An aspartate set between a proline and a tyrosine marks this site, placing a negative charge among rings that offer nonpolar contact. The target is a cytoplasmic protein from Bacillota, possibly a single domain of it, and the binder is a nanobody. Every structure here is a prediction, and every effect on binding is computed from those models, not measured.

Target: MEKDTLTLLPNGSVIRLKEGTKKLVIYGRKQMLMTEPPRQFDYIGCLYPEGYINPDYTYVFNHEDIEEIIFRGYVDEEEEAFAGNLNE

Starting nanobody: QVQLQESGGGLVQAGGSLRLSCAASGRISYNIAMGWYRQAPGKERELVATILILGYTEYADSVRGRFTIARDNAKNTVYLQMNSLNPEDTAVYYCNARELDLDEPTRVHYWGQGTQVTVSS

Predicted structure:
């Protein structure tokens, strides 16, 4: 229950953003861009179904940017432990 | 709908330095990669340096170690610090921005007007 308020989607999730029709695959959470000032995003994704191509074909976004969750990725005890630490 | 305005070009003697700036305006997101290309007379436009959304940088071999690209997201500005300039660096330098189009997953490119850099001996 309480995971749903603060728990990010697992890697491998397929989603679509409010700003586009192309599906993305999440492959990272809590991504920190080392800019001035530094910025953190909930997710980084690559294109579905192509997968990771190169850094020009990646996209950072936040949970509120998601329009549709098409598929939730694999979750086991390792993912639950990792995700719990992301909320620190 | 990104607009790019370059500045900082000019004439400099060999061994000197210049700093180019490129200010972006319009709809600017963190998912825009930015960089610099150059074109010398009679040559094709070539990549000089680029900085990607995660801060990863790439440089042409001919400028590695002499040029540094940096990005100030608060000002939506990318800089190219050019040191140890030589006459072969003479070219029109173009600012470039690009983003992934999530309706048709191709990259959309935006270009500045160019700024002349001339390195004399």
């Amino acid at each position: 229950m309480e995971k749903d308020t603060l728990t990010l989607l697992p890697n491998g999730s397929v989603i679509r953003l409010k700003e586009g029709t192309k599906k993305l695959v999440i492959y990272g959470r809590k991504q920190m861009l080392m800019t001035e000032p530094p910025r953190q995003f909930d997710y980084i994704g690559c294109l579905y179904p192509e997968g990771y191509i190169n850094p020009d074909y990646t996209y950072v976004f936040n949970h509120e940017d998601i329009e549709e969750i098409i598929f939730r990725g694999y979750v086991d005890e390792e993912e639950e432990a990792f995700a719990g630490n992301l909320n620190e | 709908q990104v607009q790019l305005q370059e500045s900082g070009g000019g004439l400099v003697q060999a061994g000197g330095s210049l700093r180019l700036s490129c200010a972006a305006s319009g709809r600017i997101s963190y998912n825009i990669a930015m960089g610099w290309y150059r074109q010398a007379p009679g040559k094709e436009r070539e990549l000089v340096a680029t900085i990607l959304i995660l801060g990863y940088t790439e440089y042409a071999d001919s400028v590695r170690g002499r040029f540094t690209i940096a990005r100030d997201n608060a000002k939506n500005t990318v800089y190219l610090q050019m040191n140890s300039l030589n006459p072969e660096d003479t070219a029109v330098y173009y600012c470039n921005a690009r983003e992934l189009d999530l309706d048709e997953p191709t990259r959309v490119h935006y270009w500045g007007q160019g700024t002349q850099v001339t390195v004399s001996s």

Residues are numbered sequentially along each chain, not by an antibody scheme. Each design is compared with its parent, the best so far.

## Design 1: P105V

The binder's Pro105, in CDR3, rests against target Lys22 and Leu47. With valine, predicted binding is essentially unchanged. Val105 keeps Lys22 but loses Leu47, suggesting that this contact is dispensable. The parent stays.

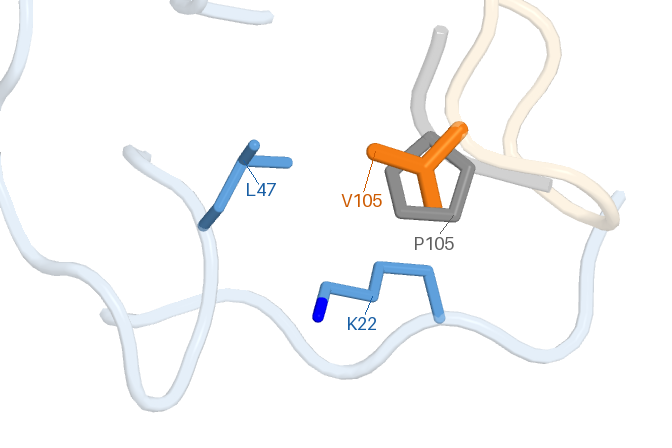
P105V beside target Lys22 and Leu47, with the old side chain gray, the new one orange and target residues blue. Dashes in these pictures mark polar contacts in a single prediction; some don't hold up in repeat predictions, and the text doesn't count them.

## Design 2: R107M

Arg107 in CDR3 lies against target Asp56 and Tyr57 and forms a salt bridge with the aspartate. The methionine design is predicted to bind better and becomes the parent. Met107 touches the same residues without the bridge. Nonpolar packing may matter more here than charge, since binder Arg98 already pairs with Asp56.

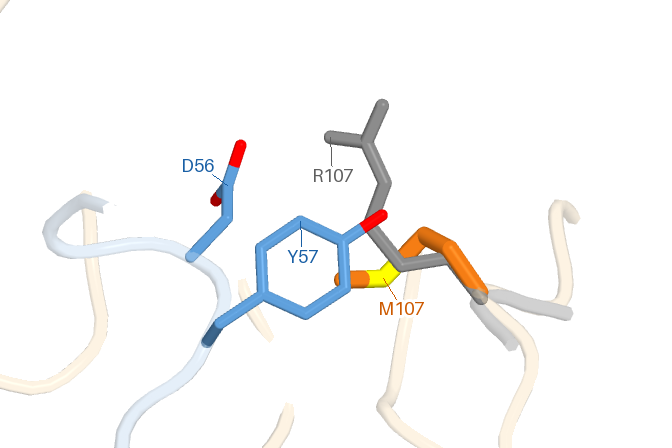
R107M with target Asp56 and Tyr57.

## Design 3: L52Y

In CDR2, Leu52 contacts target Pro55. Tyrosine brings a predicted gain and is carried forward. Tyr52 reaches Asp56 as well as Pro55, and binder Arg98 now also packs against Asp56. A broad ring probably covers this loop better than a branched chain.

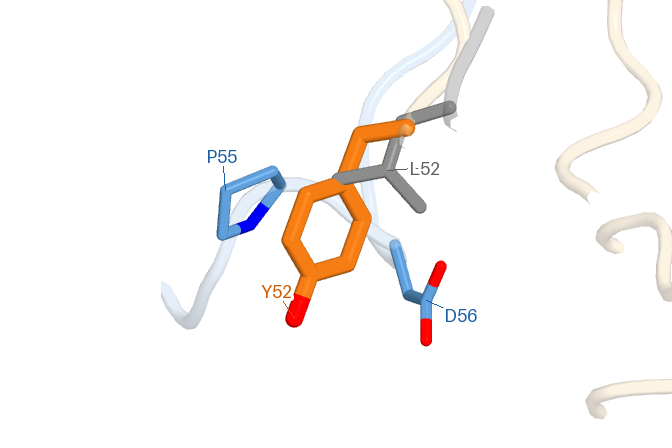
L52Y with target Pro55 and Asp56.

## Design 4: Y30A, D103N, M107L

Tyr30 in CDR1 touches target Leu33, Thr35, Arg39 and Phe41, and hydrogen-bonds to Arg39. Asp103 in CDR3 hydrogen-bonds to target Thr21, while Met107 lies on Asp56 and Tyr57.

Predicted binding is improved, and all three changes are kept. Ala30 retains only Phe41, Asn103 still bonds to the Thr21 backbone, and Leu107 keeps the methionine's partners. Binder Leu102 gains target Leu17, and Pro105 touches Leu47. No single change can be credited, but the tyrosine's wide contacts appear expendable.

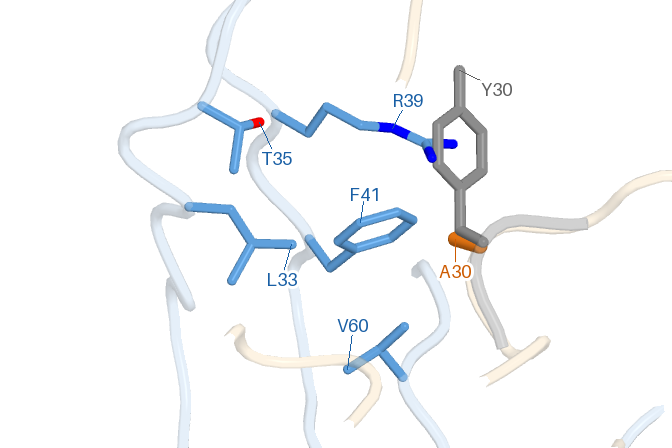
Y30A with target Leu33, Thr35, Arg39, Phe41 and Val60.

## Design 5: Y52I

The parent's Tyr52 spans target Pro55 and Asp56. Isoleucine underperforms in silico and is dropped. Like the original leucine, it reaches only Pro55, which supports the idea that a ring fits better.

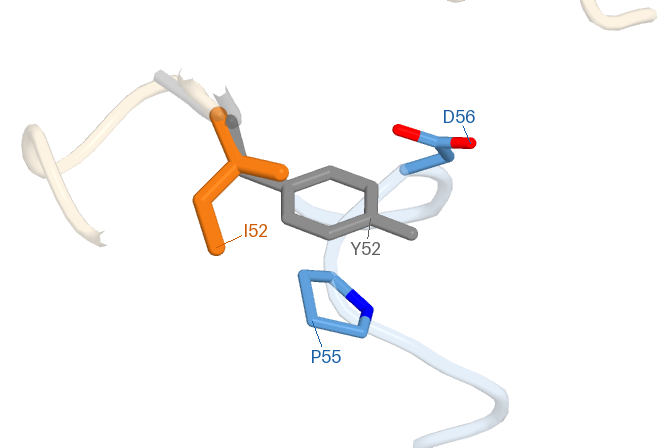
Y52I with target Pro55 and Asp56.

## Design 6: N31S, R98L, L107A

Asn31 in CDR1 contacts target Tyr59 and hydrogen-bonds to the Val60 backbone. In CDR3, Arg98 pairs with Asp56, and Leu107 lies on Asp56 and Tyr57.

Predicted binding is much weaker, so the parent stands. The complex cannot be modelled with confidence, leaving no reliable new contacts to read. Leucine cannot form the salt bridge, and serine and alanine have less reach, but their shares of the loss are unknown.

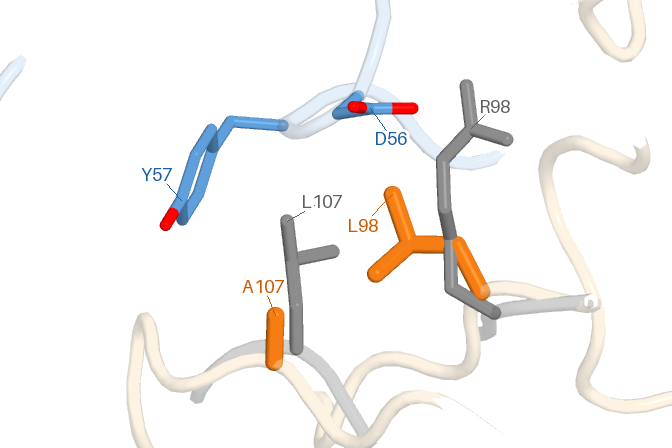
L107A and R98L near target Asp56 and Tyr57, with the variant laid onto the earlier design's pose.

## Design 7: A33V

Binder Ala33, in CDR1, only grazes target Asp56. Valine makes no real difference to predicted binding and is not kept. It too just brushes the aspartate, so extra nonpolar bulk seems to find little use.

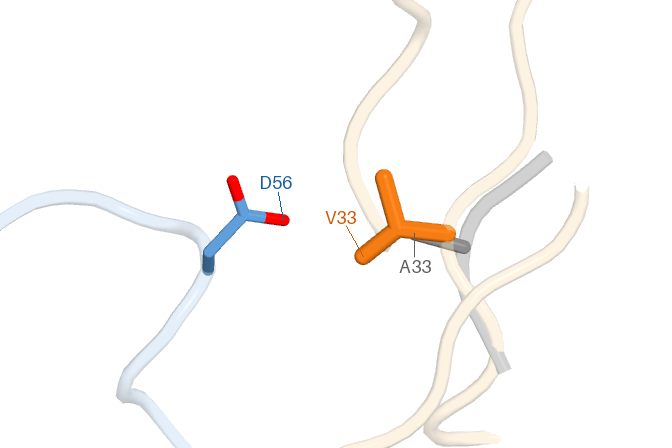
A33V with target Asp56.

## Design 8: A33N, I53K, P105K

Binder Ala33 sits at the edge of target Asp56, and Ile53 in CDR2 lightly touches target Leu33, Thr58 and Val60. Pro105 rests on Lys22 and Leu47.

This combination outperforms the parent in silico and replaces it. Asn33 hydrogen-bonds to Asp56. Lys53 bonds to the backbone and side chain of Thr58 and packs against Val60. Lys105 keeps the proline's partners, adding a salt bridge to Glu50 and a hydrogen bond to the Tyr48 backbone. Supplying donors to target oxygens plausibly explains the gain, though no change is isolated.

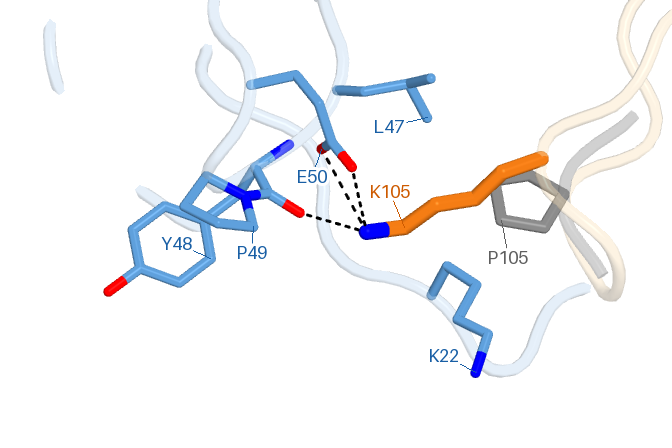
P105K with target Lys22, Leu47, Tyr48, Pro49 and Glu50.

## Design 9: A30P, E104D, K105T

Ala30 touches target Phe41, Glu104 in CDR3 has no lasting target contact, and Lys105 engages Lys22, Leu47, Tyr48 and Glu50.

Predicted binding stays about level, and the parent is retained. Pro30 adds Arg39, Asp104 remains out of contact, and Thr105 keeps only Lys22, while nearby CDR3 contacts shift. Either the Glu50 salt bridge contributes little or other changes offset its loss.

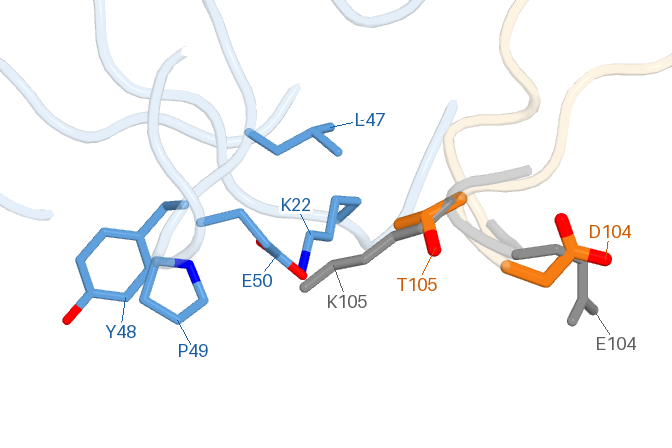
K105T and E104D with target Lys22, Leu47, Tyr48, Pro49 and Glu50.

## Design 10: N31A

Asn31 lies against target Tyr59 and bonds to the Val60 backbone. Alanine causes a large predicted loss and is discarded. Ala31 holds no stable contact, and binder Ala30, framework Asn73 and Leu102 lose their packing on target Phe41, Met34 and Leu17, respectively. Such scattered effects suggest that the asparagine helps position the whole nanobody.

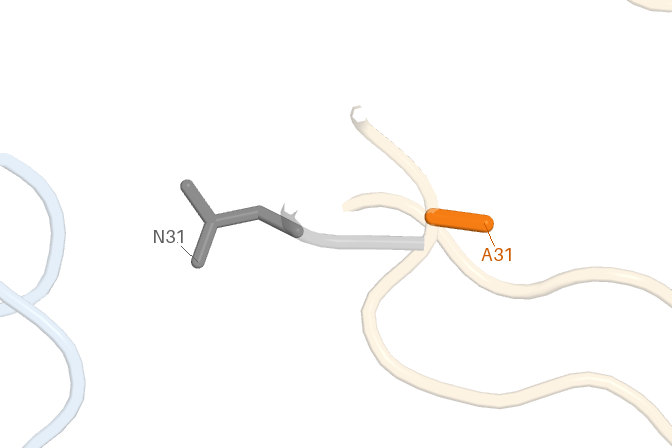
N31A with the old binder laid onto the new pose, where no target residue is near enough to draw.

## Design 11: L54D, R98S, L107V

Leu54 in CDR2 packs against target Leu33, Arg98 pairs with Asp56, and Leu107 covers Asp56 and Tyr57.

The design is predicted to bind far worse and is set aside. Asp54 only skims target Met32, Leu33 and Met34, Ser98 scarcely reaches Asp56, and Val107 keeps its partners. Binder Tyr52 also loses Asp56, and Leu102 loses Leu17. A charge beside a nonpolar patch and the missing salt bridge are both plausible causes.

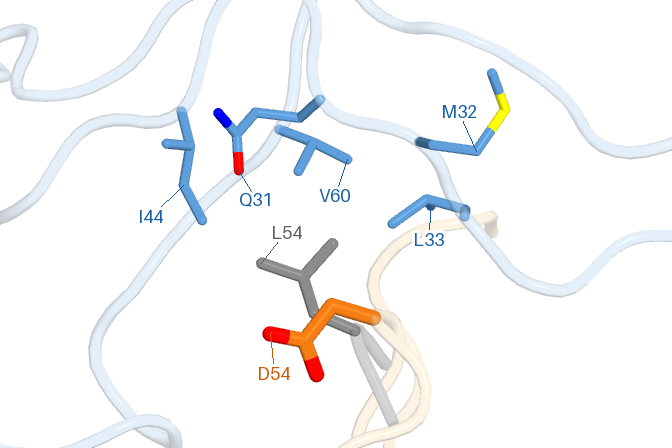
L54D with target Gln31, Met32, Leu33, Ile44 and Val60.

## Design 12: Y52F

Tyr52 rests on target Pro55 and Asp56. Phenylalanine leaves predicted binding about the same, and tyrosine stays. Phe52 keeps both partners, so the ring, more than the hydroxyl, appears to be what counts.

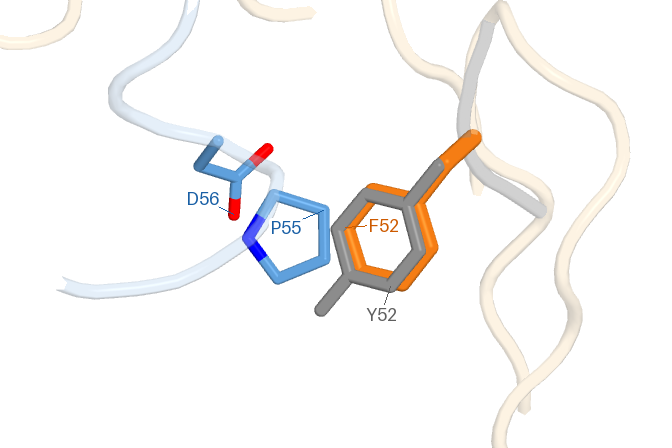
Y52F with target Pro55 and Asp56.

## Design 13: Y52R, K53T, L107D

Tyr52 covers target Pro55 and Asp56, Lys53 engages Thr58 and Val60, and Leu107 lies on Asp56 and Tyr57.

Predicted binding is sharply reduced, and the changes are dropped. No trustworthy pose emerges. Losing the ring, shortening residue 53 and placing an acid near target Asp56 could each contribute.

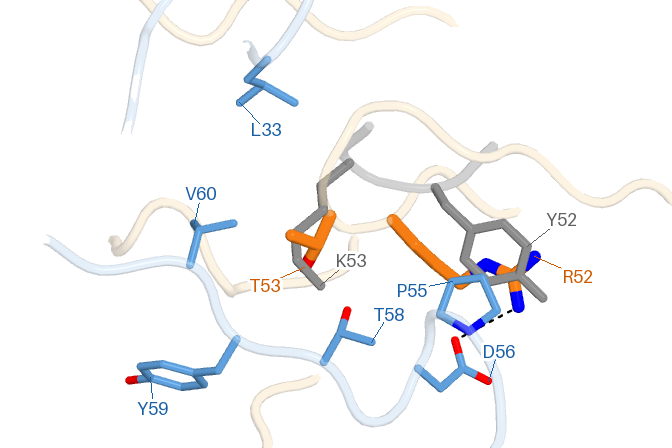
K53T and Y52R with target Leu33, Pro55, Asp56, Thr58, Tyr59 and Val60.

## Design 14: I32Y, Y52L, K53I

Ile32 in CDR1 has no persistent target contact. Tyr52 touches target Pro55 and Asp56, while Lys53 bonds to Thr58 and packs on Val60.

The result is a large predicted loss, leaving the parent in place. Tyr32 finds no steady partner, Leu52 keeps only Pro55, and Ile53 only Val60. Binder Leu102 loses its backbone bond to target Lys22, and Leu54 and Asn73 lose packing. Reverting positions 52 and 53 probably undoes useful contacts, though Tyr32 may also disturb its loop.

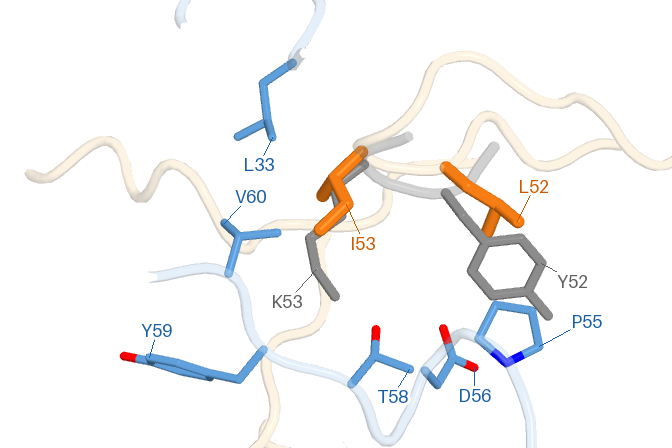
K53I and Y52L with target Leu33, Pro55, Asp56, Thr58, Tyr59 and Val60.

## Design 15: Y56F

The binder's Tyr56, in CDR2, makes no consistent contact with the target. With phenylalanine, predicted binding is unchanged, as is the parent. Phe56 also stays clear, so the hydroxyl seems to have little role.

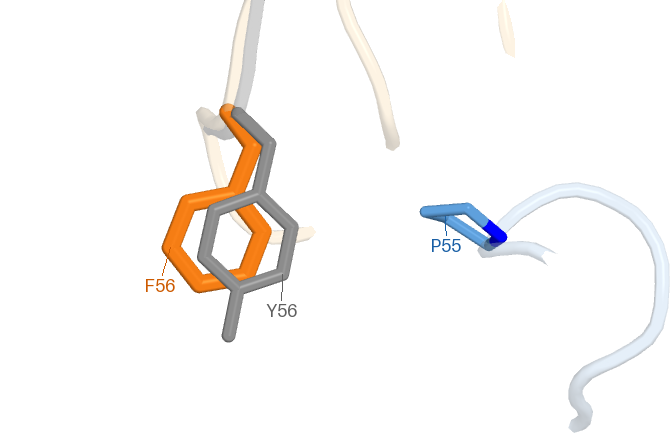
Binder change Y56F near target Pro55.

## Design 16: E99V

Glu99 in CDR3 just brushes target Tyr59. The valine design performs about like the parent in silico and is not adopted. Val99 has no regular contact, and although neighboring Leu100 gains Tyr59, this brings no evident benefit.

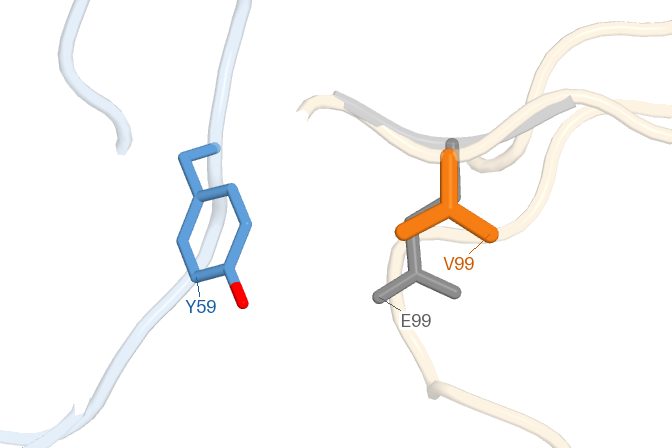
E99V with target Tyr59.

## What the target wants

Design 8 is the best overall, with a confidently modelled interface and much stronger predicted binding than the start. It carries Y30A, A33N, L52Y, I53K, D103N, P105K and R107L.

Final nanobody: QVQLQESGGGLVQAGGSLRLSCAASGRISANINMGWYRQAPGKERELVATIYKLGYTEYADSVRGRFTIARDNAKNTVYLQMNSLNPEDTAVYYCNARELDLNEKTLVHYWGQGTQVTVSS

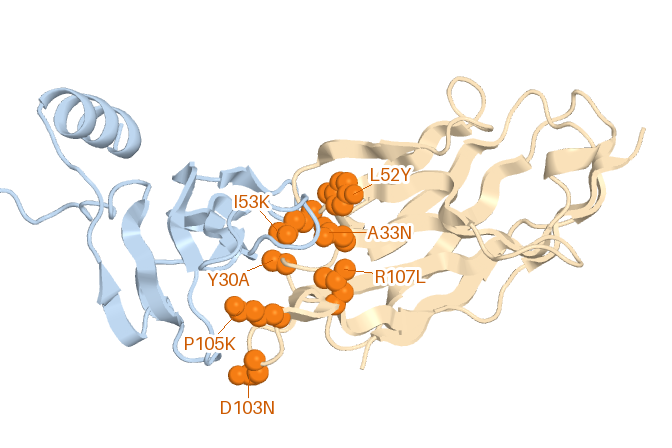
The final complex, with the target pale blue, the binder pale orange and side chains that differ from the start as orange spheres.

The predictions favor surrounding the target's Pro55–Asp56–Tyr57 loop with an aromatic ring at binder position 52 and a sizeable nonpolar chain at 107. They also favor asparagine at 31, bonded to the target's Val60 backbone. Single changes support these preferences.

Evidence from combined changes points to Arg98 and Asn33 facing target Asp56, Lys53 bonding to Thr58, and Leu54 against Leu33. Binder Leu100 and Leu102, never varied, cover a largely nonpolar surface of target Leu17, Leu24, Leu47, Tyr57 and Tyr59, with Asn103 bonded to Thr21 alongside. Binder positions 30, 56, 99, 104 and 105 appear more tolerant.

The models argue against alanine at 31 and branched aliphatic chains at 52. Less certainly, they disfavor removing Arg98 or Lys53, or placing an acid at 54 or 107.